# A helical minibinder against an ArsR-family regulator

The target was an ArsR-family transcriptional regulator from Coprothermobacter, or possibly one domain of it. All structures and binding effects described here were computed, not measured.

Target sequence: MSDYSNEQLLKDEMLVCNLADFFDIFGDTSRIKILLALHDKSLPVSSIAELTGLSASAVSHHLSLLRGRRVVKVERKGKYRVYELDDDHVSSVLKMAISHIQEVK

Starting design: SDEDDNEYLEELIRFELRFVRKNGSTAEAAEFFIRFIKSEIREMGIREPSEELLALMEEYRELIERIKRAEQ

Backbone model:
Amino acid sequence: MSDYSNEQLLKDEMLVCNLADFFDIFGDTSRIKILLALHDKSLPVSSIAELTGLSASAVSHHLSLLRGRRVVKVERKGKYRVYELDDDHVSSVLKMAISHIQEVK
Amino acid sequence: SDEDDNEYLEELIRFELRFVRKNGSTAEAAEFFIRFIKSEIREMGIREPSEELLALMEEYRELIERIKRAEQ
Repeated sequence: MSDYSNEQLLKDEMLVCNLADFFDIFGDTSRIKILLALHDKSLPVSSIAELTGLSASAVSHHLSLLRGRRVVKVERKGKYRVYELDDDHVSSVLKMAISHIQEVK
Repeated sequence: SDEDDNEYLEELIRFELRFVRKNGSTAEAAEFFIRFIKSEIREMGIREPSEELLALMEEYRELIERIKRAEQ
């Protein structure tokens, strides 16, 4: 993997747009709650709804968006369709953001 | 199994019916939910939804109609 200079990053318009789109995922309170509920867990829609206090319709709407963006994935586990974070990068971003917010106190 | 797959969706619709009856909803959100259920039926490979699943979907559609009338 090549290292990018700041000038190369700024000129990569596709990367900048994709970064903005990625961070938009985190700009919704309901989506943050869903992502936190899925931290190190695989859960069906109803369990996410119970933990977050959202309706199943609201949870399913956000999960469809997140799945289309490859932030979450769905797998079959017994009779359930369970959701989980697609990889560790989303979890790492959340951890870093939480750490930053707690330092600013 | 198909029985387990139907039961999963039946339980999900029951959860949502209870939630919406208690807390309300919008027609848009409720219509998305029924489309989500249809998509799940397709993705899970359910060829013949159970009688109970179909009845719950119809019960939810009736709830959607009540929400639409209240919004007019």

The 72-residue binder met the target with its first two helices. Along helix 1, Asp4, Asp5, Tyr8 and Glu11 faced the target's Arg76 and Lys79 to Arg81, while Leu12, Phe15, Glu16 and Phe19 lay over its helical surface between Val45 and Ser57. From helix 2, Phe32, Phe33 and Phe36 covered target Val45, Ala56, Ser57, Ser60 and His61, and Glu40, Glu43 and Met44 gathered around target Arg81.

Each round modified the parent sequence, meaning the best design up to that point, and was judged against it. Substitutions always refer to the binder.

## The ends of helix 1

Round 1 introduced Phe19Tyr, and predicted binding was improved. Like the phenylalanine, the tyrosine rested on target Leu54 and Ser55, but it also hydrogen-bonded to the backbone of Gly53. The hydroxyl probably helped by reaching a polar partner in this loop without sacrificing ring packing. Tyr19 was carried forward.

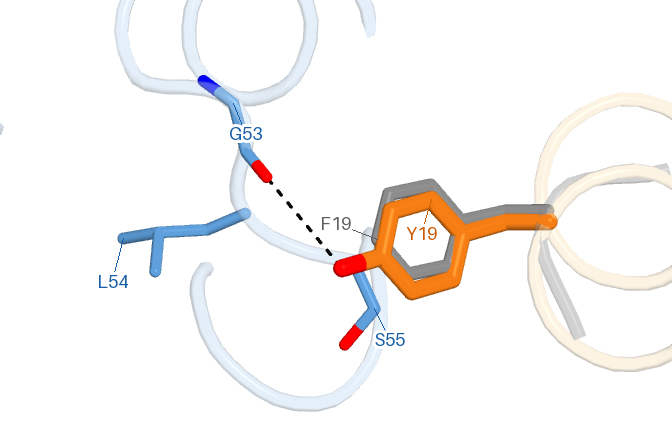
Phe19Tyr beside target Gly53, Leu54 and Ser55, with the old side chain in gray, the new one in orange and target residues in blue. Dashes in these pictures mark polar contacts in a single prediction; the text goes by what most predictions agree on, which may be fewer bonds.

Round 2 combined Asp2Glu, Asp5Ser, Glu28Ala and Arg47Glu, a set predicted to be advantageous. Only position 5 had a steady target contact, and its salt bridge with target Arg76 became a hydrogen bond. This round alone could not apportion the gain, and all four substitutions entered the parent sequence.

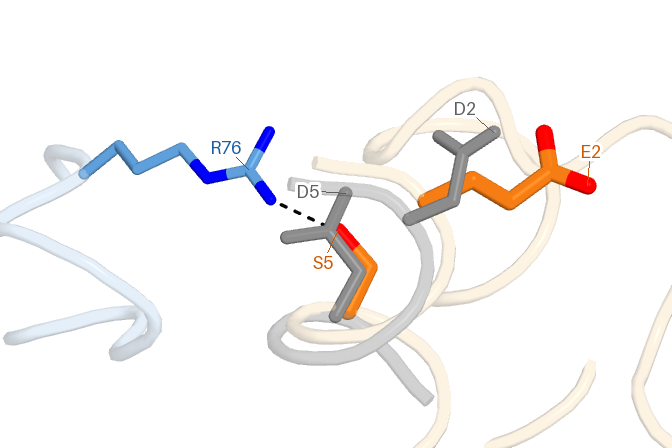
Asp5Ser and Asp2Glu, shown with target Arg76.

## Around target Arg81

Ser5Ala and Glu40Trp, in round 3, were predicted to be highly damaging. The variant could not be placed on the target with confidence. Alanine lacked the hydroxyl that had bonded to target Arg76, and tryptophan put a bulky, neutral ring where a carboxylate had paired with target Arg81. Either loss could have mattered, and the pair was dropped.

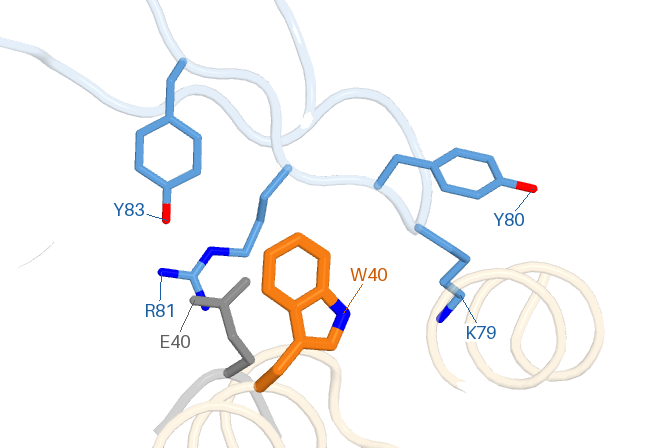
Glu40Trp near target Lys79, Tyr80, Arg81 and Tyr83.

Round 4 brought Tyr8Gln, Glu16Ile, Ser25Asp and Tyr60Arg, and predicted binding was sharply reduced. No reliable binding mode emerged. Tyr8 had lain against target Lys79, Tyr80 and Arg81 and bonded to the Arg81 backbone, while Glu16 had hydrogen-bonded to target Ala56 and Ser57. Losing that ring and that carboxylate seemed the likeliest cause, since binder positions 25 and 60 had no steady target contact. The parent sequence stood.

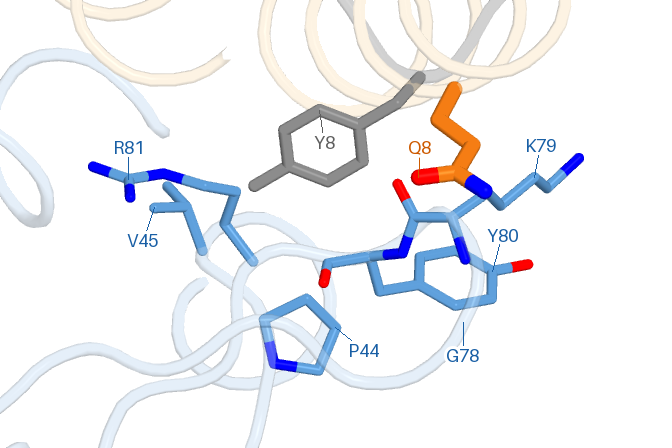
Tyr8Gln, laid onto the earlier design's pose, with target Pro44, Val45 and Gly78 to Arg81.

## The middle of helix 1

With Leu12Met in round 5, predicted binding was reduced. Methionine still touched target Val45, but the binder's Phe15 lost its contact with target Ser46, while Glu43 gained packing against target Arg81. The branched, less flexible leucine may have fitted this spot more snugly, and it was retained.

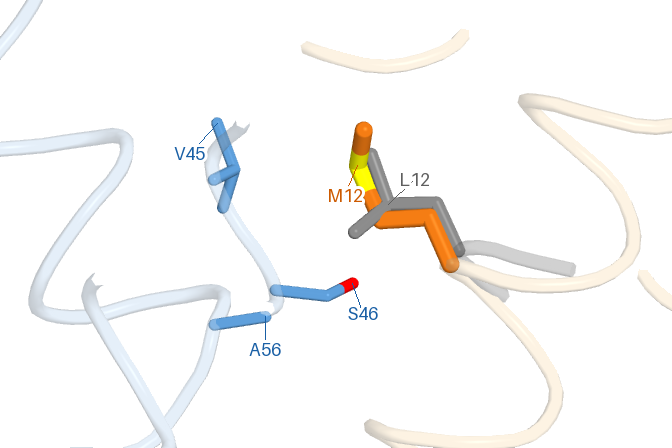
Leu12Met with target Val45, Ser46 and Ala56.

Round 6 tested Phe15Lys, Ala29Arg, Glu40Asp and Glu43Gln, which together were predicted to be severely damaging. The model found no convincing placement. A charged chain replaced the ring that had covered target Ser46, Ala49, Glu50 and Ala56, and a long arginine appeared where alanine had only grazed target Ser57. The acids facing target Arg81 were also shortened or neutralized. No single cause could be separated, and none of the substitutions was kept.

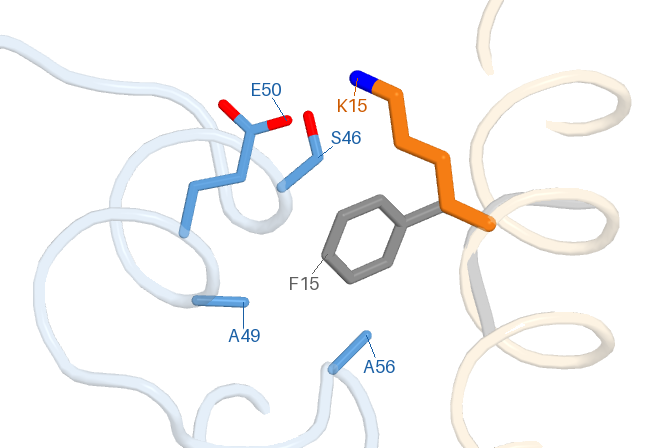
Phe15Lys, superimposed on the earlier design's pose, with target Ser46, Ala49, Glu50 and Ala56.

## The basic patch and nearby helix

Round 7 paired Phe32Tyr with Glu43Asp and reduced predicted binding. Tyr32 preserved the packing on target Ser60 and His61. Asp43 kept the salt bridge to target Arg81 but lost the one to Arg67, plausibly because it was shorter. Target Ser57 also exchanged its hydrogen bond with the binder's Glu16 for one with the Ala29 backbone. Neither substitution could be blamed alone, and both were set aside.

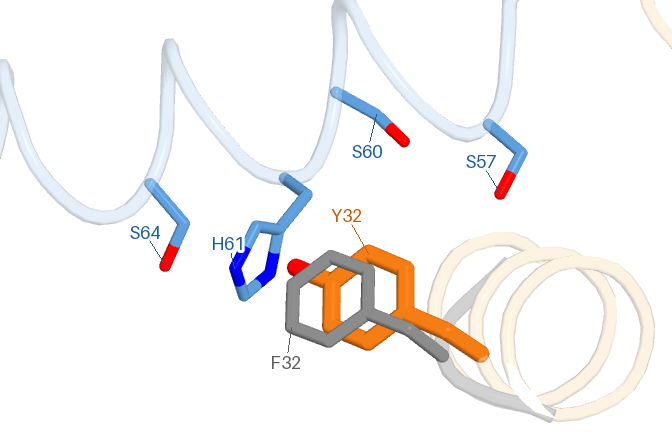
Phe32Tyr with target Ser57, Ser60, His61 and Ser64.

Ser5Asp, the reversion made in round 8, was predicted to be damaging. It restored the salt bridge to target Arg76 in place of serine's hydrogen bond, so the contacts alone did not explain the decline. Another negative charge may have been unfavorable in the binder's already acidic N-terminus. Serine stayed, and this comparison suggested that it had contributed to the gain in round 2.

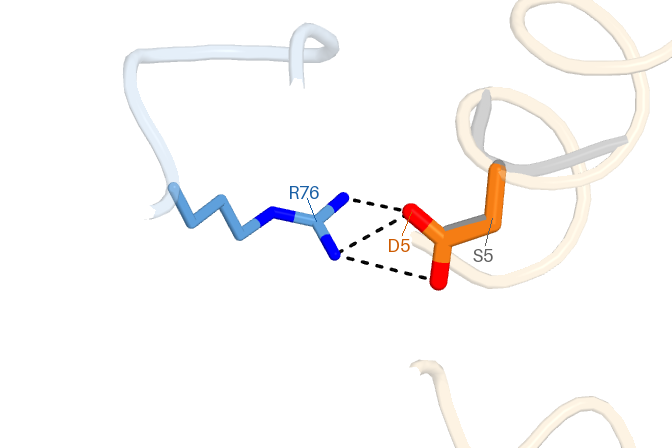
Ser5Asp beside target Arg76.

In round 9, Glu11Arg and Glu43Lys greatly reduced predicted binding. The complex had no dependable arrangement. Glu11 had formed a salt bridge with target Lys79, and Glu43 with target Arg67 and Arg81, so the reversals probably turned attraction into repulsion. Both glutamates remained.

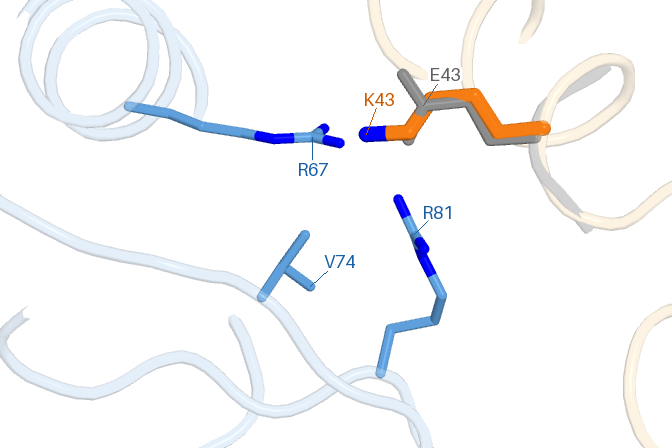
Glu43Lys, overlaid on the earlier design's pose, with target Arg67, Val74 and Arg81.

## The surface around target Ala56 and Ser57

Round 10 made Phe33Val and Phe36Met, a combination predicted to be very damaging. The binder's position became uncertain. Phe33 had covered target Ala56 and Ser57, and Phe36 target Val45 and Ser60. Although both replacements were hydrophobic, they probably could not supply the broad, rigid surface that these small target residues allowed. The rings were retained.

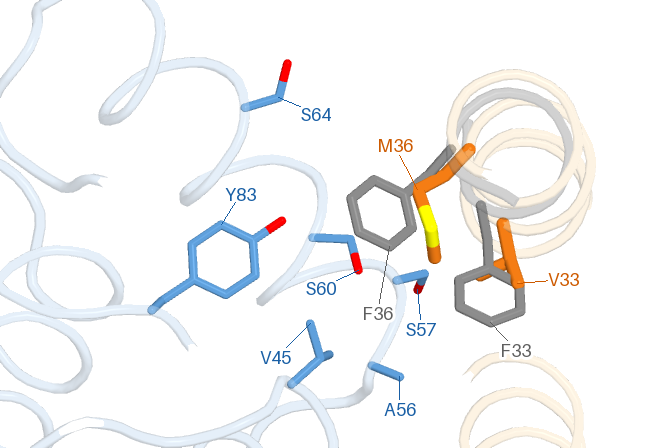
Phe33Val and Phe36Met with target Val45, Ala56, Ser57, Ser60, Ser64 and Tyr83.

Val20Ile and Tyr60Phe followed in round 11, and predicted binding was improved. Neither position, in helices 1 and 3 respectively, touched the target steadily before or after, although the binder's Glu16 gained packing against target Ser55. An extra methyl group and one less hydroxyl may have tightened the binder's own packing, but the contacts did not establish this. Both joined the parent sequence.

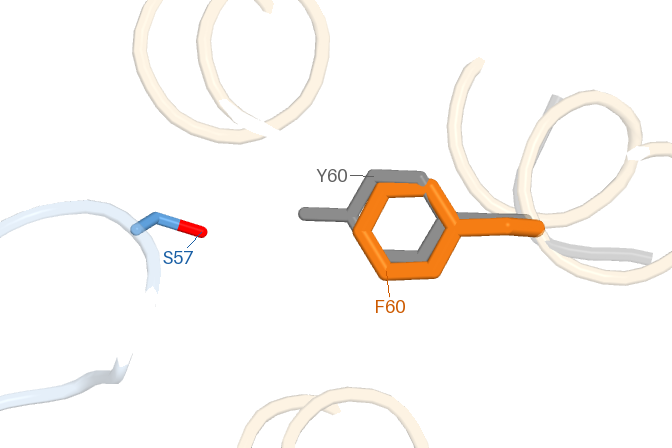
The binder's Tyr60Phe, shown with target Ser57.

Round 12 tried Phe15Tyr, which was predicted to be strongly damaging. The tyrosine kept contact with target Ala49 and Ala56 and gained a hydrogen bond to the Leu54 backbone, but left Ser46 and Glu50. The binder's Tyr19 lost its bond to target Gly53, and Tyr8 moved from target Arg81 toward Pro44, Val45 and Ser46. Accommodating the hydroxyl apparently shifted helix 1, so the same chemical change that helped at position 19 was rejected here.

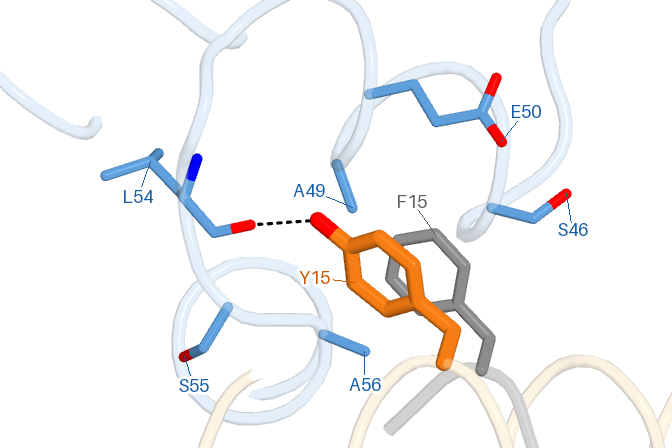
Phe15Tyr among target Ser46, Ala49, Glu50, Leu54, Ser55 and Ala56.

For Glu16Pro with Phe32Glu, in round 13, predicted binding was far lower. No trustworthy complex was obtained. Proline could not reproduce glutamate's hydrogen bonds to target Ser57 and the backbone of Ala56 and Ser57, and it risked kinking helix 1. Glu32, meanwhile, put a charge where a ring had covered target Ser60 and His61. The pair was discarded.

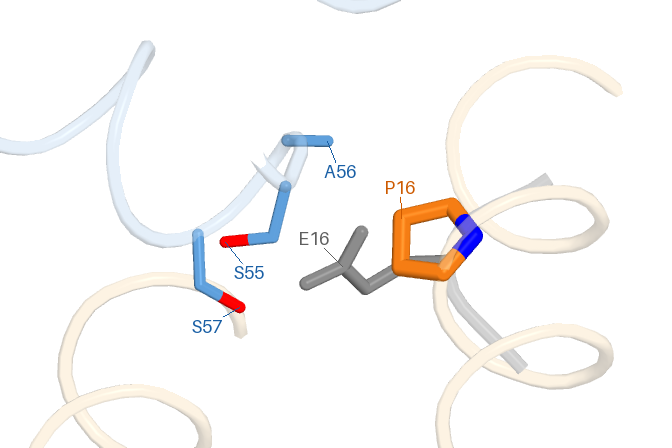
Glu16Pro, placed on the earlier design's pose, with target Ser55, Ala56 and Ser57.

## Across helices 1 and 2

Round 14 joined Tyr8Leu with Glu16Ile, and predicted binding fell steeply. The modelled placement was unreliable. Neither aliphatic side chain could form the hydrogen bonds that Tyr8 had made to the target's Arg81 backbone, or Glu16 to its Ala56 and Ser57. This echoed round 4 without separating the two positions, and the parent sequence was kept.

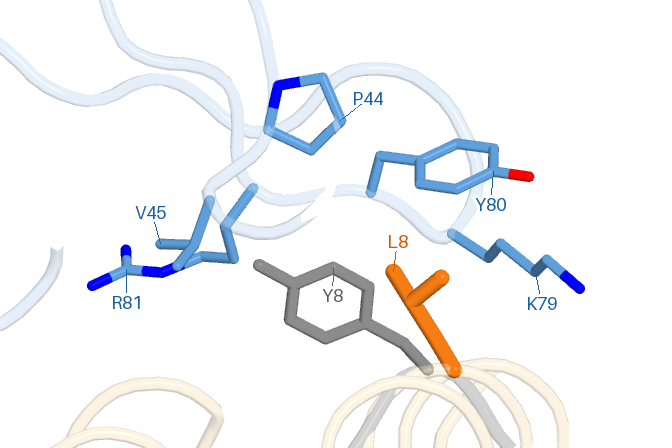
Tyr8Leu, laid onto the earlier design's pose, with target Pro44, Val45, Lys79, Tyr80 and Arg81.

In round 15, Asp4Thr, Leu12Lys, Phe32Val and Met44Phe were together predicted to be highly damaging. The variant lacked a credible docking position. It removed an acid beside target Lys79, put a charge against Val45 and Ser46, shrank the cover over Ser60 and His61, and placed a rigid ring by Arg81. Any of these might have contributed, and none was adopted.

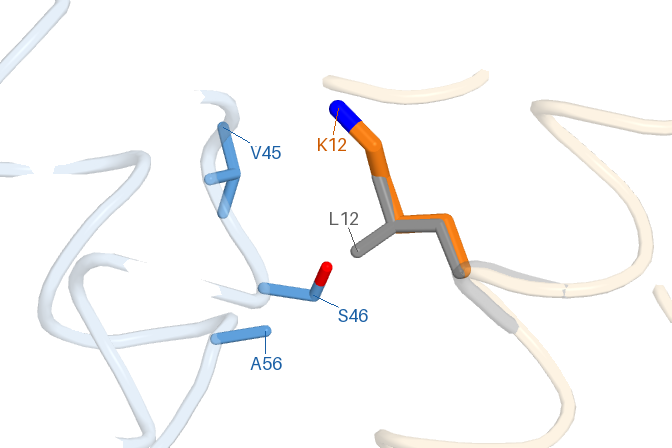
Leu12Lys, superimposed on the earlier design's pose, with target Val45, Ser46 and Ala56.

Round 16 combined Phe32Tyr with Phe33Gln, and predicted binding was much reduced. Both residues kept their packing partners and added hydrogen bonds, Tyr32 to target Ser64 and Gln33 to target Ser60. On helix 1, however, Leu12 lost packing against target Ser46, and Glu16 against target Ser55 and Ser57. The new polar contacts apparently did not compensate for a looser fit, and neither substitution was carried forward.

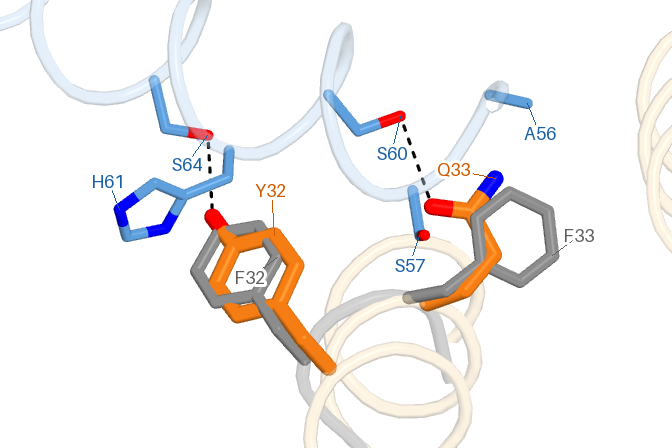
Phe32Tyr and Phe33Gln with target Ala56, Ser57, Ser60, His61 and Ser64.

## What the target wants from a binder

The best design was the parent sequence from round 11, carrying Asp2Glu, Asp5Ser, Phe19Tyr, Val20Ile, Glu28Ala, Arg47Glu and Tyr60Phe. Its predicted binding was greatly improved over the start, and its interface was modelled with confidence.

Final design: SEEDSNEYLEELIRFELRYIRKNGSTAAAAEFFIRFIKSEIREMGIEEPSEELLALMEEFRELIERIKRAEQ

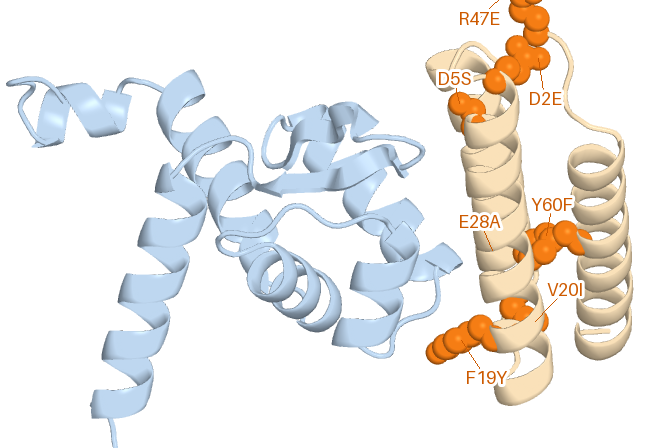
The final complex, with the target in pale blue, the binder in pale orange and side chains that differ from the start as orange spheres.

The predictions favored a hydrophobic center over the target's small helical residues, formed by the binder's Leu12, Phe15, Phe32, Phe33 and Phe36. Around it they favored well-placed hydrogen-bonding groups: Tyr19 at the target's Gly53 backbone, Glu16 at Ala56 and Ser57, Tyr8 at the Arg81 backbone, and Ser5 at Arg76. Long acidic side chains at binder positions 40 and 43 suited the target's Arg81 and Arg67. Support was most direct at positions 5, 12, 15 and 19, since the others were changed only in combination.

The predictions argued against shrinking the central rings or making them polar, removing the hydrogen-bonding groups at positions 8 and 16, and facing the target's basic patch with positive charge. An added hydrogen bond or salt bridge did not guarantee better predicted binding, particularly when neighboring contacts were lost.